# Antibody designs against a gammaproteobacterial acylphosphatase

The target was an acylphosphatase from Gammaproteobacteria, a small enzyme that hydrolyzes acyl phosphates.

Target sequence: MSRGADSGGSRASEGRVEGRVQGVSFRAAMQAAARRCGAAGWVRNRPDGSVEFLVQGDAAAVQAMLDWARRGPPGASVDAFNARETDPSPGLTDFEVRF

The starting antibody Fv: VH: DVQLQESGPSLVKPSQTLSLTCSVTGDLITSGLFSWIRKFPGNRLEYMGYVTKDNKTEYNPSLKSRISITRDTSKNQYYLDLNSVTTEDTATYYCANSRTGYWGQGTLVTVSA VL: DIVLTQSPATLSVTPGNSVSLSCRASQSVGMLFHWYQQKSHESPRLLIKFASYRHSGIPSRFSGSGSGTDFTLSINSVETEDFGMYFCQQLFGPIETFGGGTKLEIK

Modelled complex:
């Protein structure tokens, strides 16, 4: 987020990636990338083997994170990517790994 | 408006520790990474490292034996300590925030006998 | 480390003309790439974030393009306040790096 006080341009997208995406440090790598991009949100593993996430921030930061998630970290193989826009969550200021 | 301001000595002798402070002011809460970057004579920029609000750090490997970046949340201040400096550490030092894209004004530090 | 190579090192231009500045990365950085301007005696100013997004308050004559390894900053109709240094930055690798800069100067 650019100033933290105004989220008028703030966007959120939730998404899911499938493939070889668990056990490859996907969650830790996504957290690092989000912090560098200034994006907030969260990422978690699902029982079906996919990784689910939410990214929030200005439109540019969100797009950069979606682009990142399509590729994943080294060692990952993303076979399917799905994302949709959703409403921003107030108060989200960091990017968390959730369980 | 958010402002970042570096402060500290402008002259440091070789082998000493360079210590700088980044003060963050304004009514806005800033989040993201707080980074230190330096610009050498000749316009080369070098990323030194960052600290998060949760005190997680990452340092440039070229500096990792000599660098410490810390914060004091009660003062809204961020610190750089660079040990065992040489004349090659002469540079303008900046602090910056990754989410706002704002940099401080920079402070020139000269390392000279 | 990911090396960013900026070219040319110096660009001389008459105000009113347009220019393009190049930055090439030694490996793909996707969209995790920024452009900065730094004028004499000023702090760096973020111009273009994530390869192509103009930062708030940046005039529309500045634009960015590219992804992966090849990035371009374009300035249409250069104005006198545009002269100075331009740097690229990548945020993909474990350590962020900067290009060596392009000096934009009056012809």
């Amino acid at each position: 987020m650019s100033r933290g006080a105004d989220s008028g341009g703030s966007r959120a997208s939730e998404g899911r990636v499938e493939g070889r995406v668990q056990g490859v440090s996907f969650r830790a790598a996504m957290q690092a990338a989000a912090r560098r991009c200034g994006a907030a949100g969260w990422v978690r593993n699902r029982p079906d083997g996919s990784v689910e996430f939410l990214v929030q921030g200005d439109a540019a930061a969100v797009q950069a994170m979606l682009d990142w998630a399509r590729r994943g970290p080294p060692g990952a193989s993303v076979d399917a990517f799905n994302a949709r826009e959703t409403d921003p969550s107030p108060g989200l200021t960091d990017f968390e790994v959730r369980f | 408006d958010v402002q970042l301001q570096e402060s500290g000595p402008s002259l440091v002798k070789p082998s000493q520790t360079l210590s700088l402070t980044c003060s963050v002011t304004g009514d806005l809460i800033t989040s993201g990474l707080f980074s230190w970057i330096r610009k050498f004579p000749g316009n080369r920029l070098e990323y030194m490292g960052y600290v998060t609000k949760d005190n997680k750090t990452e340092y440039n490997p070229s500096l990792k034996s000599r660098i410490s970046i810390t914060r004091d949340t009660s003062k809204n201040q961020y610190y750089l300590d660079l040990n065992s400096v040489t004349t090659e550490d002469t540079a303008t030092y900046y602090c910056a925030n990754s989410r706002t894209g704002y940099w401080g004004q920079g402070t020139l530090v000269t390392v000279s006998a | 480390d990911i090396v960013l190579t900026q070219s040319p090192a110096t660009l001389s231009v008459t105000p009113g003309n347009s220019v393009s500045l190049s930055c090439r990365a030694s490996q793909s950085v996707g969209m995790l790439f920024h452009w900065y301007q730094q004028k004499s005696h000023e702090s760096p100013r973020l111009l273009i974030k994530f390869a192509s997004y103009r930062h708030s308050g940046i005039p529309s004559r500045f634009s960015g393009s590219g992804s992966g390894t090849d990035f371009t900053l374009s300035i249409n109709s250069v104005e006198t306040e545009d002269f100075g240094m331009y740097f690229c930055q990548q945020l993909f690798g474990p350590i962020e790096t900067f290009g060596g800069g392009t000096k934009l100067e009056i012809k």

The site spanned two helical stretches, Ala32 to Cys37 and Ala60 to Arg71, along with Gly38 to Ala40 and the loop residues Asp58, Thr93 and Asp94. Target residues carry no prefix, while antibody residues are marked H: (heavy) or L: (light) and numbered sequentially along each chain. All structures and binding outcomes here were computed predictions, and none was measured in an assay.

Each design was built on and compared with the best so far, the incumbent.

## 1. L:Lys49 to Asn, L:Leu91 to Glu

The framework residue L:Lys49 formed a salt bridge with Asp58 and lay against Ala60, while L:Leu91 in CDR-L3 packed against Arg36. Changing both was predicted to be strongly deleterious, and no reliable complex emerged. Asparagine is too short and lacks the charge to replace the lysine, and glutamate may have been costly to bury even beside an arginine.

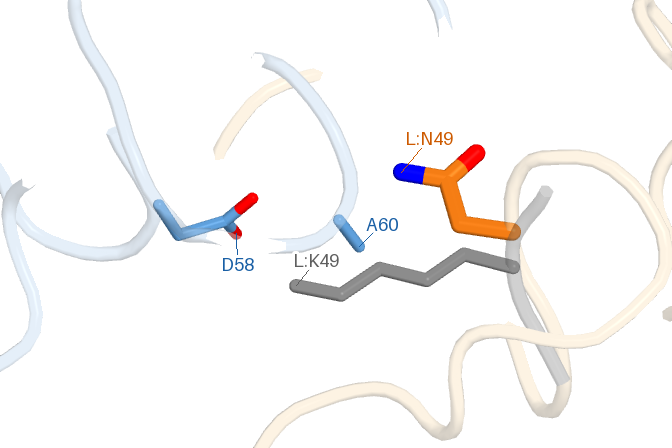
L:Lys49 to Asn, overlaid on the earlier pose near Asp58 and Ala60, with the old side chain gray, the new one orange and target residues blue. These views use one predicted model apiece and draw its polar contacts as dashes; some don't hold up in repeat predictions, and the text doesn't count them.

## 2. H:Ile29 to Thr, L:Tyr53 to Thr

L:Tyr53 in CDR-L2 rested on Ala60, and H:Ile29 had no consistent target contact. The pair was predicted to be deleterious. L:Thr53 still reached Ala60, but the antibody shifted, gaining light-chain contacts with Ala64 and Trp68 while L:Lys49 left Ala60. The tyrosine ring may have braced the pose, or H:Ile29 may have supported CDR-H1 from within.

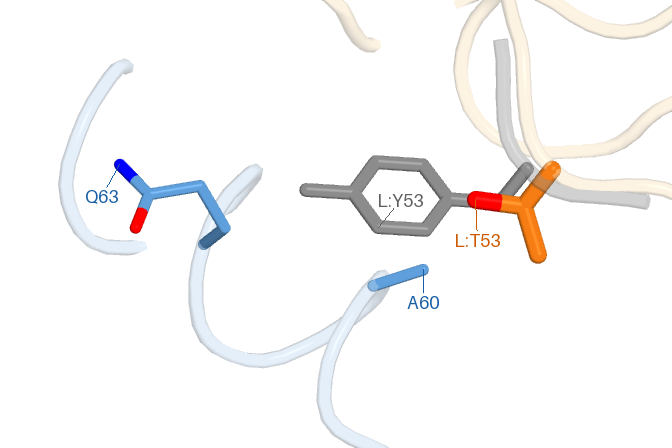
L:Tyr53 to Thr beside Ala60 and Gln63.

## 3. L:Met31 to Lys, L:Phe50 to Glu

L:Met31 in CDR-L1 lay along Gln63, Ala64 and Asp67, and L:Phe50 in CDR-L2 covered Cys37, Ala60, Ala61 and Ala64. The charged replacements were predicted to be highly deleterious, leaving the binding mode uncertain. Lysine could in principle pair with Asp67, but an alanine-rich patch offers glutamate little to compensate for shedding water.

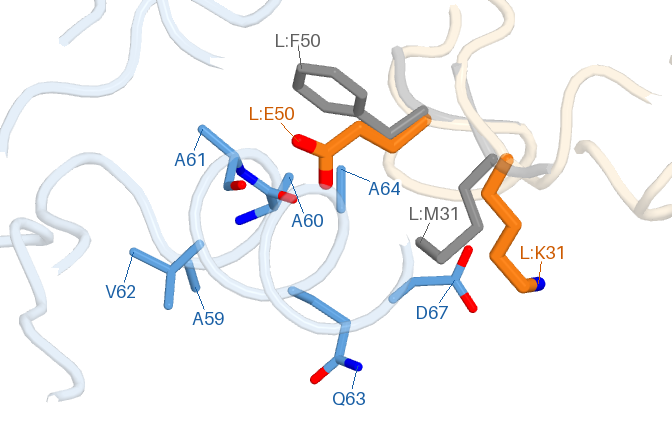
L:Phe50 to Glu and L:Met31 to Lys, overlaid on the earlier pose along Ala60, Ala61, Gln63, Ala64 and Asp67.

## 4. H:Ser98 to Thr, L:Lys49 to Tyr

H:Ser98 in CDR-H3 hydrogen-bonded to the Arg35 backbone, and L:Lys49 paired with Asp58. This design was predicted to be severely deleterious. In a displaced pose, H:Thr98 held no lasting contact and L:Tyr49 met Arg3, which also came near the like-charged H:Arg99. Losing both polar anchors probably outweighed the new packing of L:Leu32 on Ala64 and Trp68.

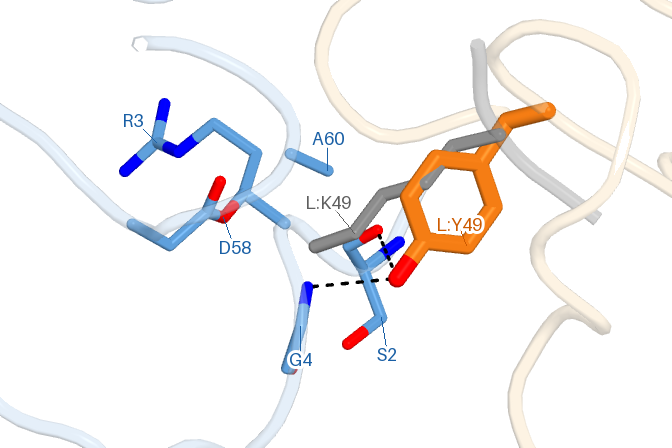
L:Lys49 to Tyr with Arg3, Asp58 and Ala60.

## 5. H:Leu33 to Asn, L:Gly93 to Asp

H:Leu33 in CDR-H1 packed against Arg35 and Arg36, and the backbone of L:Gly93 in CDR-L3 hydrogen-bonded to Arg36. Together the changes were predicted to be deleterious. H:Asn33 only grazed Arg35, and L:Asp93 scarcely met Arg36. The pose moved, adding Trp68 contacts but breaking the bond from H:Arg99 to the Gly38 backbone. Arginine has a nonpolar stem, which leucine plausibly covered better than asparagine.

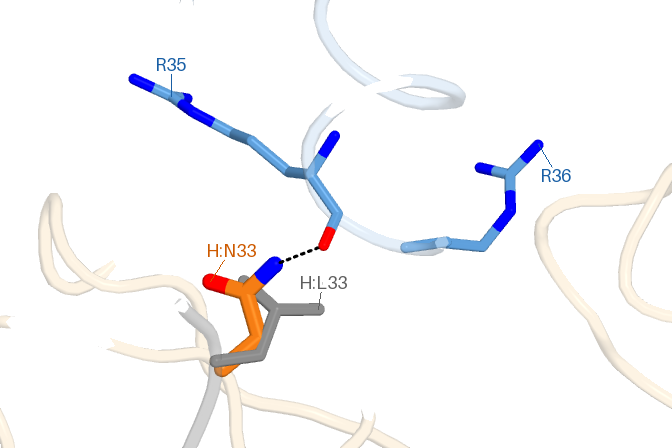
H:Leu33 to Asn beside Arg35 and Arg36.

## 6. H:Leu33 to Ala, H:Lys53 to Arg, H:Asp54 to Glu, L:Leu32 to Pro

In CDR-H2, H:Lys53 formed a salt bridge with Asp94, and H:Asp54 sat near that same negative charge. H:Leu33 covered Arg35 and Arg36, and L:Leu32 touched Cys37. The combination was predicted to be strongly deleterious and could not be placed dependably. The CDR-H2 changes preserved charge, so likelier causes were the packing lost with alanine or proline's constraint on CDR-L1.

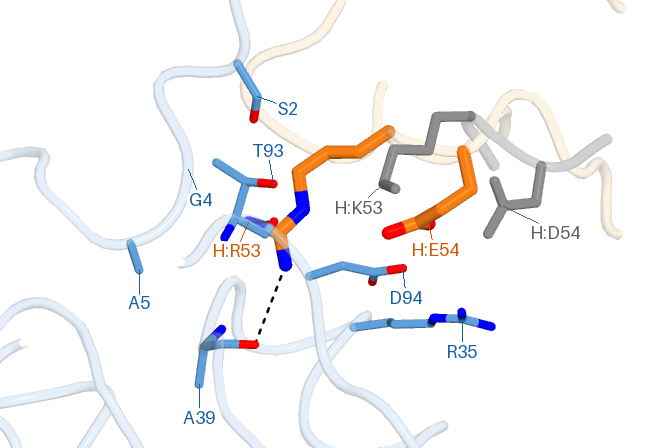
H:Lys53 to Arg and H:Asp54 to Glu near Arg35, Thr93 and Asp94.

## 7. H:Lys56 to Thr, L:Gly93 to Asp

H:Lys56 in CDR-H2 had no regular target contact, while L:Gly93 made its backbone bond to Arg36. These changes were predicted to be beneficial, and the design became the incumbent.

H:Thr56 merely brushed Arg35, as L:Asp93 did Arg36. Elsewhere, H:Ser31 bonded to the Thr93 backbone, H:Ser98 packed on Arg36 and L:Leu91 reached Cys37, although the H:Arg99 bond to Gly38 and the L:Lys49 contact with Ala60 were lost. Both changes made the antibody less positive near the arginines, which may have helped. Since L:Asp93 also appeared in design 5, suspicion there fell more on H:Asn33.

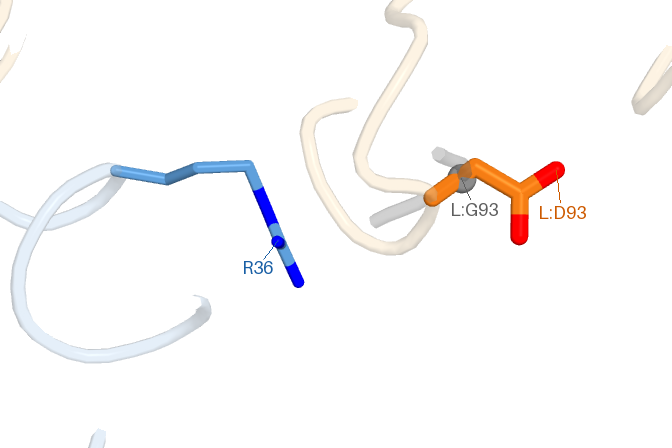
L:Gly93 to Asp beside Arg36.

## 8. L:Phe50 to Ile, L:Leu91 to Tyr

L:Phe50 covered Cys37 and the alanine patch. L:Leu91 now packed on Arg36 and Cys37, with a backbone bond to Arg36. Replacing them was predicted to be highly deleterious, with no trustworthy pose. Hydrophobicity alone seemed insufficient: isoleucine lacks the ring's flat face, and tyrosine may have crowded the leucine's space.

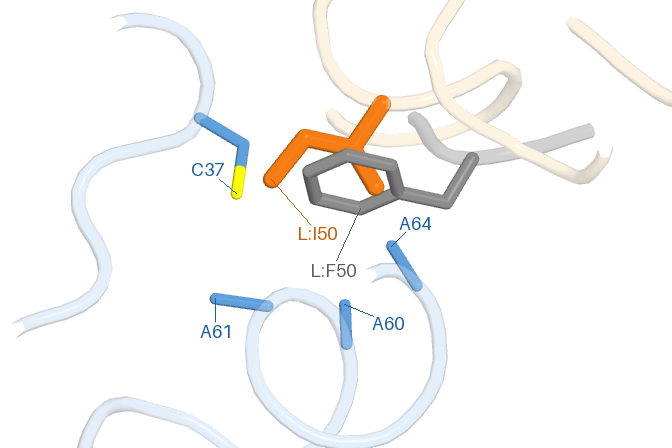
L:Phe50 to Ile against Cys37, Ala60, Ala61 and Ala64.

## 9. H:Gly32 to Thr, L:Phe50 to Leu

H:Gly32 in CDR-H1 lightly touched Arg35, and L:Phe50 bridged the two helices. The result was predicted to be strongly deleterious. L:Leu50 kept Ala60 and Ala64 but lost Cys37 and Ala61. H:Thr32 reached Asp94, while neighboring H:Ser31 lost its bond to Thr93. Leucine apparently covered too little of the patch, and replacing glycine may also have distorted CDR-H1.

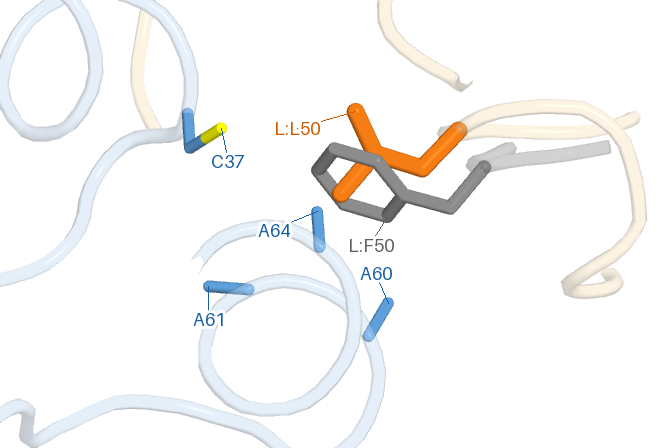
L:Phe50 to Leu with Cys37, Ala60, Ala61 and Ala64.

## 10. H:Leu33 to Gln, L:Leu32 to Ile, L:Tyr53 to Ser, L:Asp93 to Tyr

H:Leu33 packed on Arg35 and Arg36, L:Leu32 on Cys37 and Trp68, and L:Tyr53 on Arg3 and Ala60, while L:Asp93 skimmed Arg36. The set was predicted to be severely deleterious.

L:Ile32 kept its partners, but H:Gln33, L:Ser53 and L:Tyr93 made only glancing contacts. The antibody moved, engaging Arg71 and losing the bonds from H:Ser31 to Thr93 and H:Ser98 to Arg35. Thinner packing at H:33 and L:53 may have let it slip.

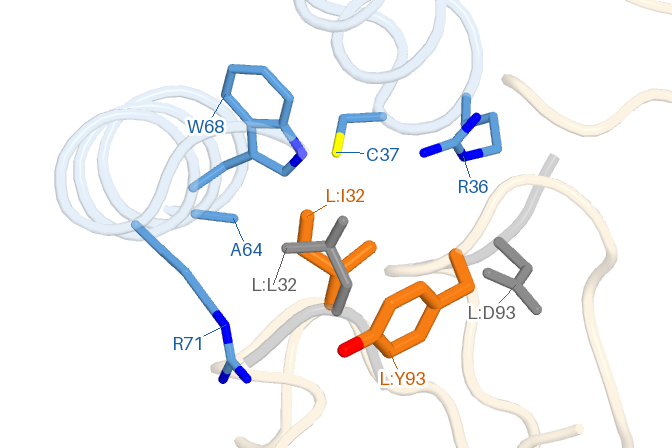
L:Leu32 to Ile and L:Asp93 to Tyr near Arg36, Cys37, Trp68 and Arg71.

## 11. H:Ser31 to Phe, L:Glu96 to Arg

H:Ser31 bonded to the Thr93 backbone, and L:Glu96 in CDR-L3 lay at the edge of Arg36. This pair was predicted to be deleterious. H:Phe31 spread over Gly38, Ala39, Ala40, Thr93 and Asp94, and L:Arg96 bonded to the Arg36 backbone. However, H:Ser98 lost its packing on Arg36, and L:Leu32 left Cys37. The added contacts may not have repaid these losses and a positive charge beside Arg36.

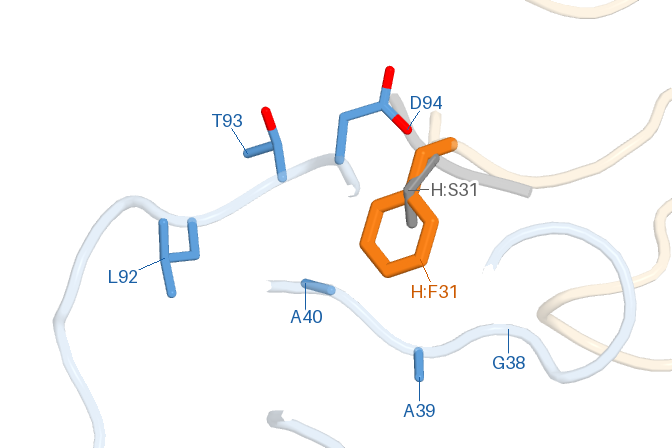
H:Ser31 to Phe among Gly38, Ala39, Ala40, Thr93 and Asp94.

## 12. L:Ser56 to Ala, L:Leu91 to Tyr, L:Phe92 to Gly, L:Asp93 to Phe

L:Leu91 and L:Phe92 both made backbone bonds to Arg36 and packed on Cys37 and Trp68, respectively. L:Asp93 grazed Arg36, and L:Ser56 grazed Ala5 and Asp6. The changes were predicted to be strongly deleterious, yielding no credible placement. Backbone bonds depend on loop shape, which a flexible glycine between two bulky rings could have upset.

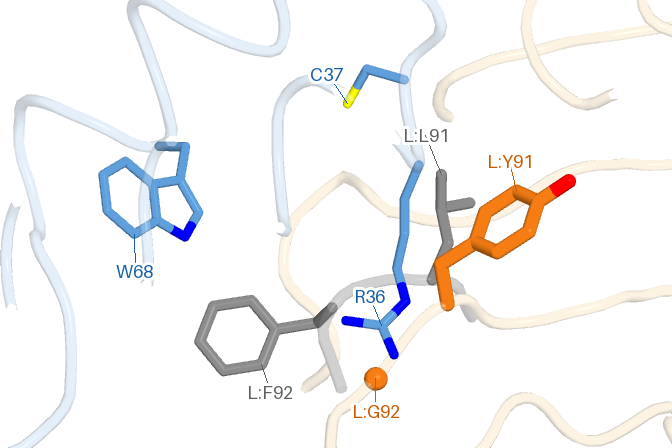
L:Leu91 to Tyr and L:Phe92 to Gly near Arg36, Cys37 and Trp68.

## 13. L:Pro94 to Thr, L:Glu96 to Asp

Both CDR-L3 residues touched Arg36 only lightly. Changing them was predicted to be deleterious. L:Thr94 remained marginal and the shorter L:Asp96 lost contact, while H:Ser98 stopped packing on Arg36 and L:Leu32 on Cys37. Proline's rigidity or glutamate's reach may have helped organize the loop around the arginine.

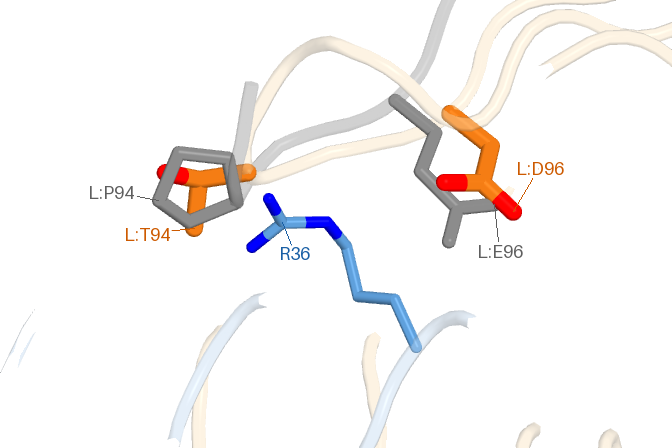
L:Pro94 to Thr and L:Glu96 to Asp beside Arg36.

## 14. H:Thr52 to Ala, L:Phe92 to Leu

H:Thr52 in CDR-H2 packed on Arg35, while L:Phe92 touched Trp68 and bonded through its backbone to Arg36. The smaller residues were predicted to be beneficial, making this the new incumbent.

H:Ala52 still packed on Arg35, and L:Leu92 kept the backbone bond without packing on Trp68. L:Leu91 lost its Cys37 contact. H:Asp54 no longer sat by Asp94 and now formed a salt bridge with Arg35. Trading repulsion for attraction plausibly helped, though neither change was tried alone.

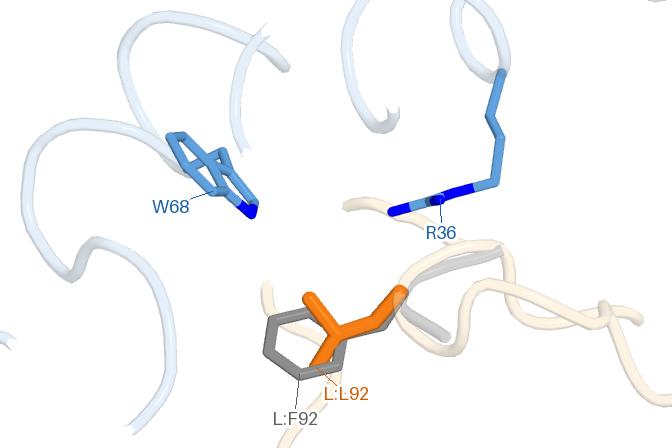
L:Phe92 to Leu with Arg36 and Trp68.

## 15. H:Ala52 to Gln, H:Ser98 to Asp, L:Leu32 to Val, L:Leu92 to Gln

H:Ala52 and H:Ser98 engaged Arg35, H:Ser98 and L:Leu92 engaged Arg36, and L:Leu32 brushed Cys37, Ala64 and Trp68. This design was predicted to be highly deleterious.

H:Gln52 hydrogen-bonded to Arg35, H:Asp98 formed a salt bridge with Arg36, L:Val32 packed on Ala64 and Trp68, and L:Gln92 bonded to the Trp68 and Gly72 backbone. Yet the pose shifted, separating H:Leu33 from Arg35, H:Lys53 from Thr93 and L:Met31 from Asp67. The backbone-mediated bonds at H:98 and L:92 to Arg35 and Arg36 also disappeared. The new polar contacts seemed to come at the expense of the established fit.

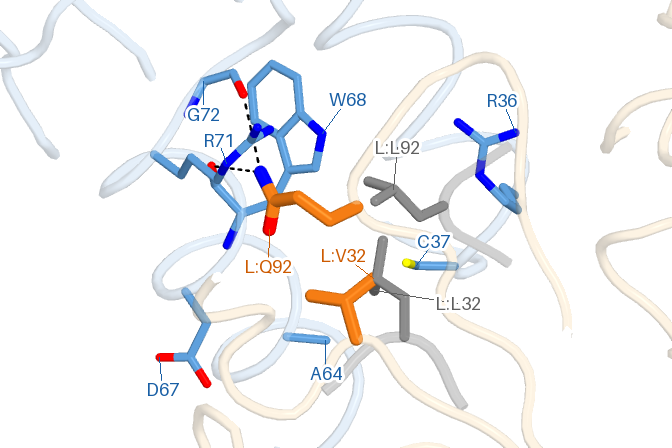
L:Leu92 to Gln and L:Leu32 to Val near Arg36, Ala64, Trp68, Arg71 and Gly72.

## 16. H:Leu33 to Phe, H:Asp54 to Glu, L:Val29 to Ile, L:Phe50 to Trp

H:Leu33 lay on both arginines, H:Asp54 paired with Arg35, and L:Phe50 covered the alanine patch. L:Val29 had no persistent target contact. Enlarging them all was predicted to be severely deleterious, and the pose was unresolved. The bigger rings may have overfilled spaces that were already well occupied.

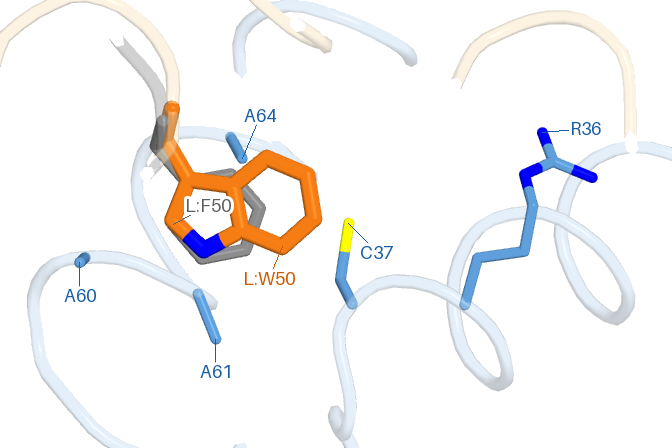
L:Phe50 to Trp near Arg36, Cys37, Ala60, Ala61 and Ala64.

## 17. H:Thr30 to Lys, H:Phe34 to Ile, H:Glu58 to Phe, L:Leu32 to Met

None of these heavy-chain residues held a stable target contact, and L:Leu32 only skimmed Cys37, Ala64 and Trp68. The combination was predicted to be beneficial and replaced the incumbent.

L:Met32 packed on Cys37, L:Leu91 regained Cys37 and L:Tyr53 reached Gln63, although H:Ser98 stopped packing on Arg36. Flexible, unbranched methionine may have fitted against the cysteine more easily. The new heavy-chain residues still made no stable contact, so the contacts could not explain any contribution from them.

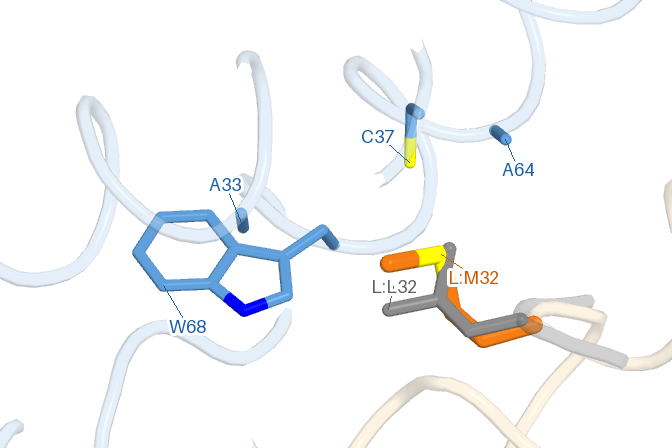
L:Leu32 to Met with Ala33, Cys37, Ala64 and Trp68.

## The final design

Design 17 was the best overall, carrying the changes from designs 7, 14 and 17. It was predicted to be far better than the start, with a confidently modelled interface.

Final sequence: VH: DVQLQESGPSLVKPSQTLSLTCSVTGDLIKSGLISWIRKFPGNRLEYMGYVAKDNTTFYNPSLKSRISITRDTSKNQYYLDLNSVTTEDTATYYCANSRTGYWGQGTLVTVSA VL: DIVLTQSPATLSVTPGNSVSLSCRASQSVGMMFHWYQQKSHESPRLLIKFASYRHSGIPSRFSGSGSGTDFTLSINSVETEDFGMYFCQQLLDPIETFGGGTKLEIK

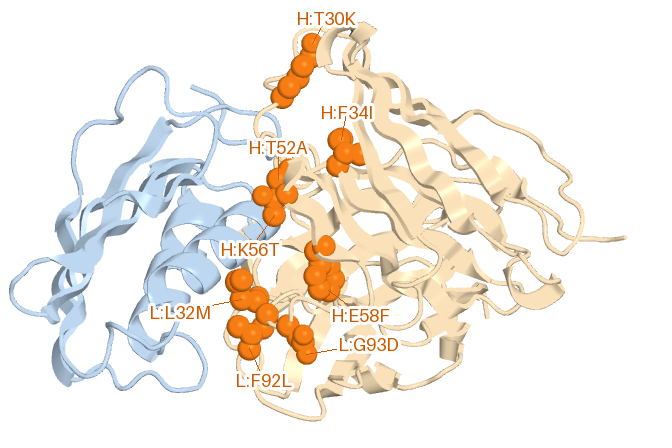
The final complex, with the target pale blue, the antibody pale orange and side chains that differ from the start as orange spheres.

## What the predictions favored

Changes always came in groups, so preferences at single positions remained inferences.

On the patch formed by Cys37, Ala60, Ala61 and Ala64, the predictions favored phenylalanine at L:50, since every design with a charged, aliphatic or larger replacement fared much worse. Around it they favored methionines at L:31 and L:32, tyrosine at L:53, and lysine at L:49 to pair with Asp58.

At Arg35 and Arg36, they favored leucines at H:33 and L:91 for packing, a small residue at H:52, and aspartate at H:54 to pair with Arg35. They also favored serine at H:98 to bond to the Arg35 backbone, and a CDR-L3 that held Arg36 through the backbone of L:91 and L:92, supported by L:Pro94 and L:Glu96. H:Lys53 tied in Thr93 and Asp94.

The predictions argued against making the central packing residues polar or bulkier, placing like charges together, and loosening CDR-L3. They also disfavored gaining contacts around Trp68 and Arg71 at the cost of the hold on Arg35 and Arg36.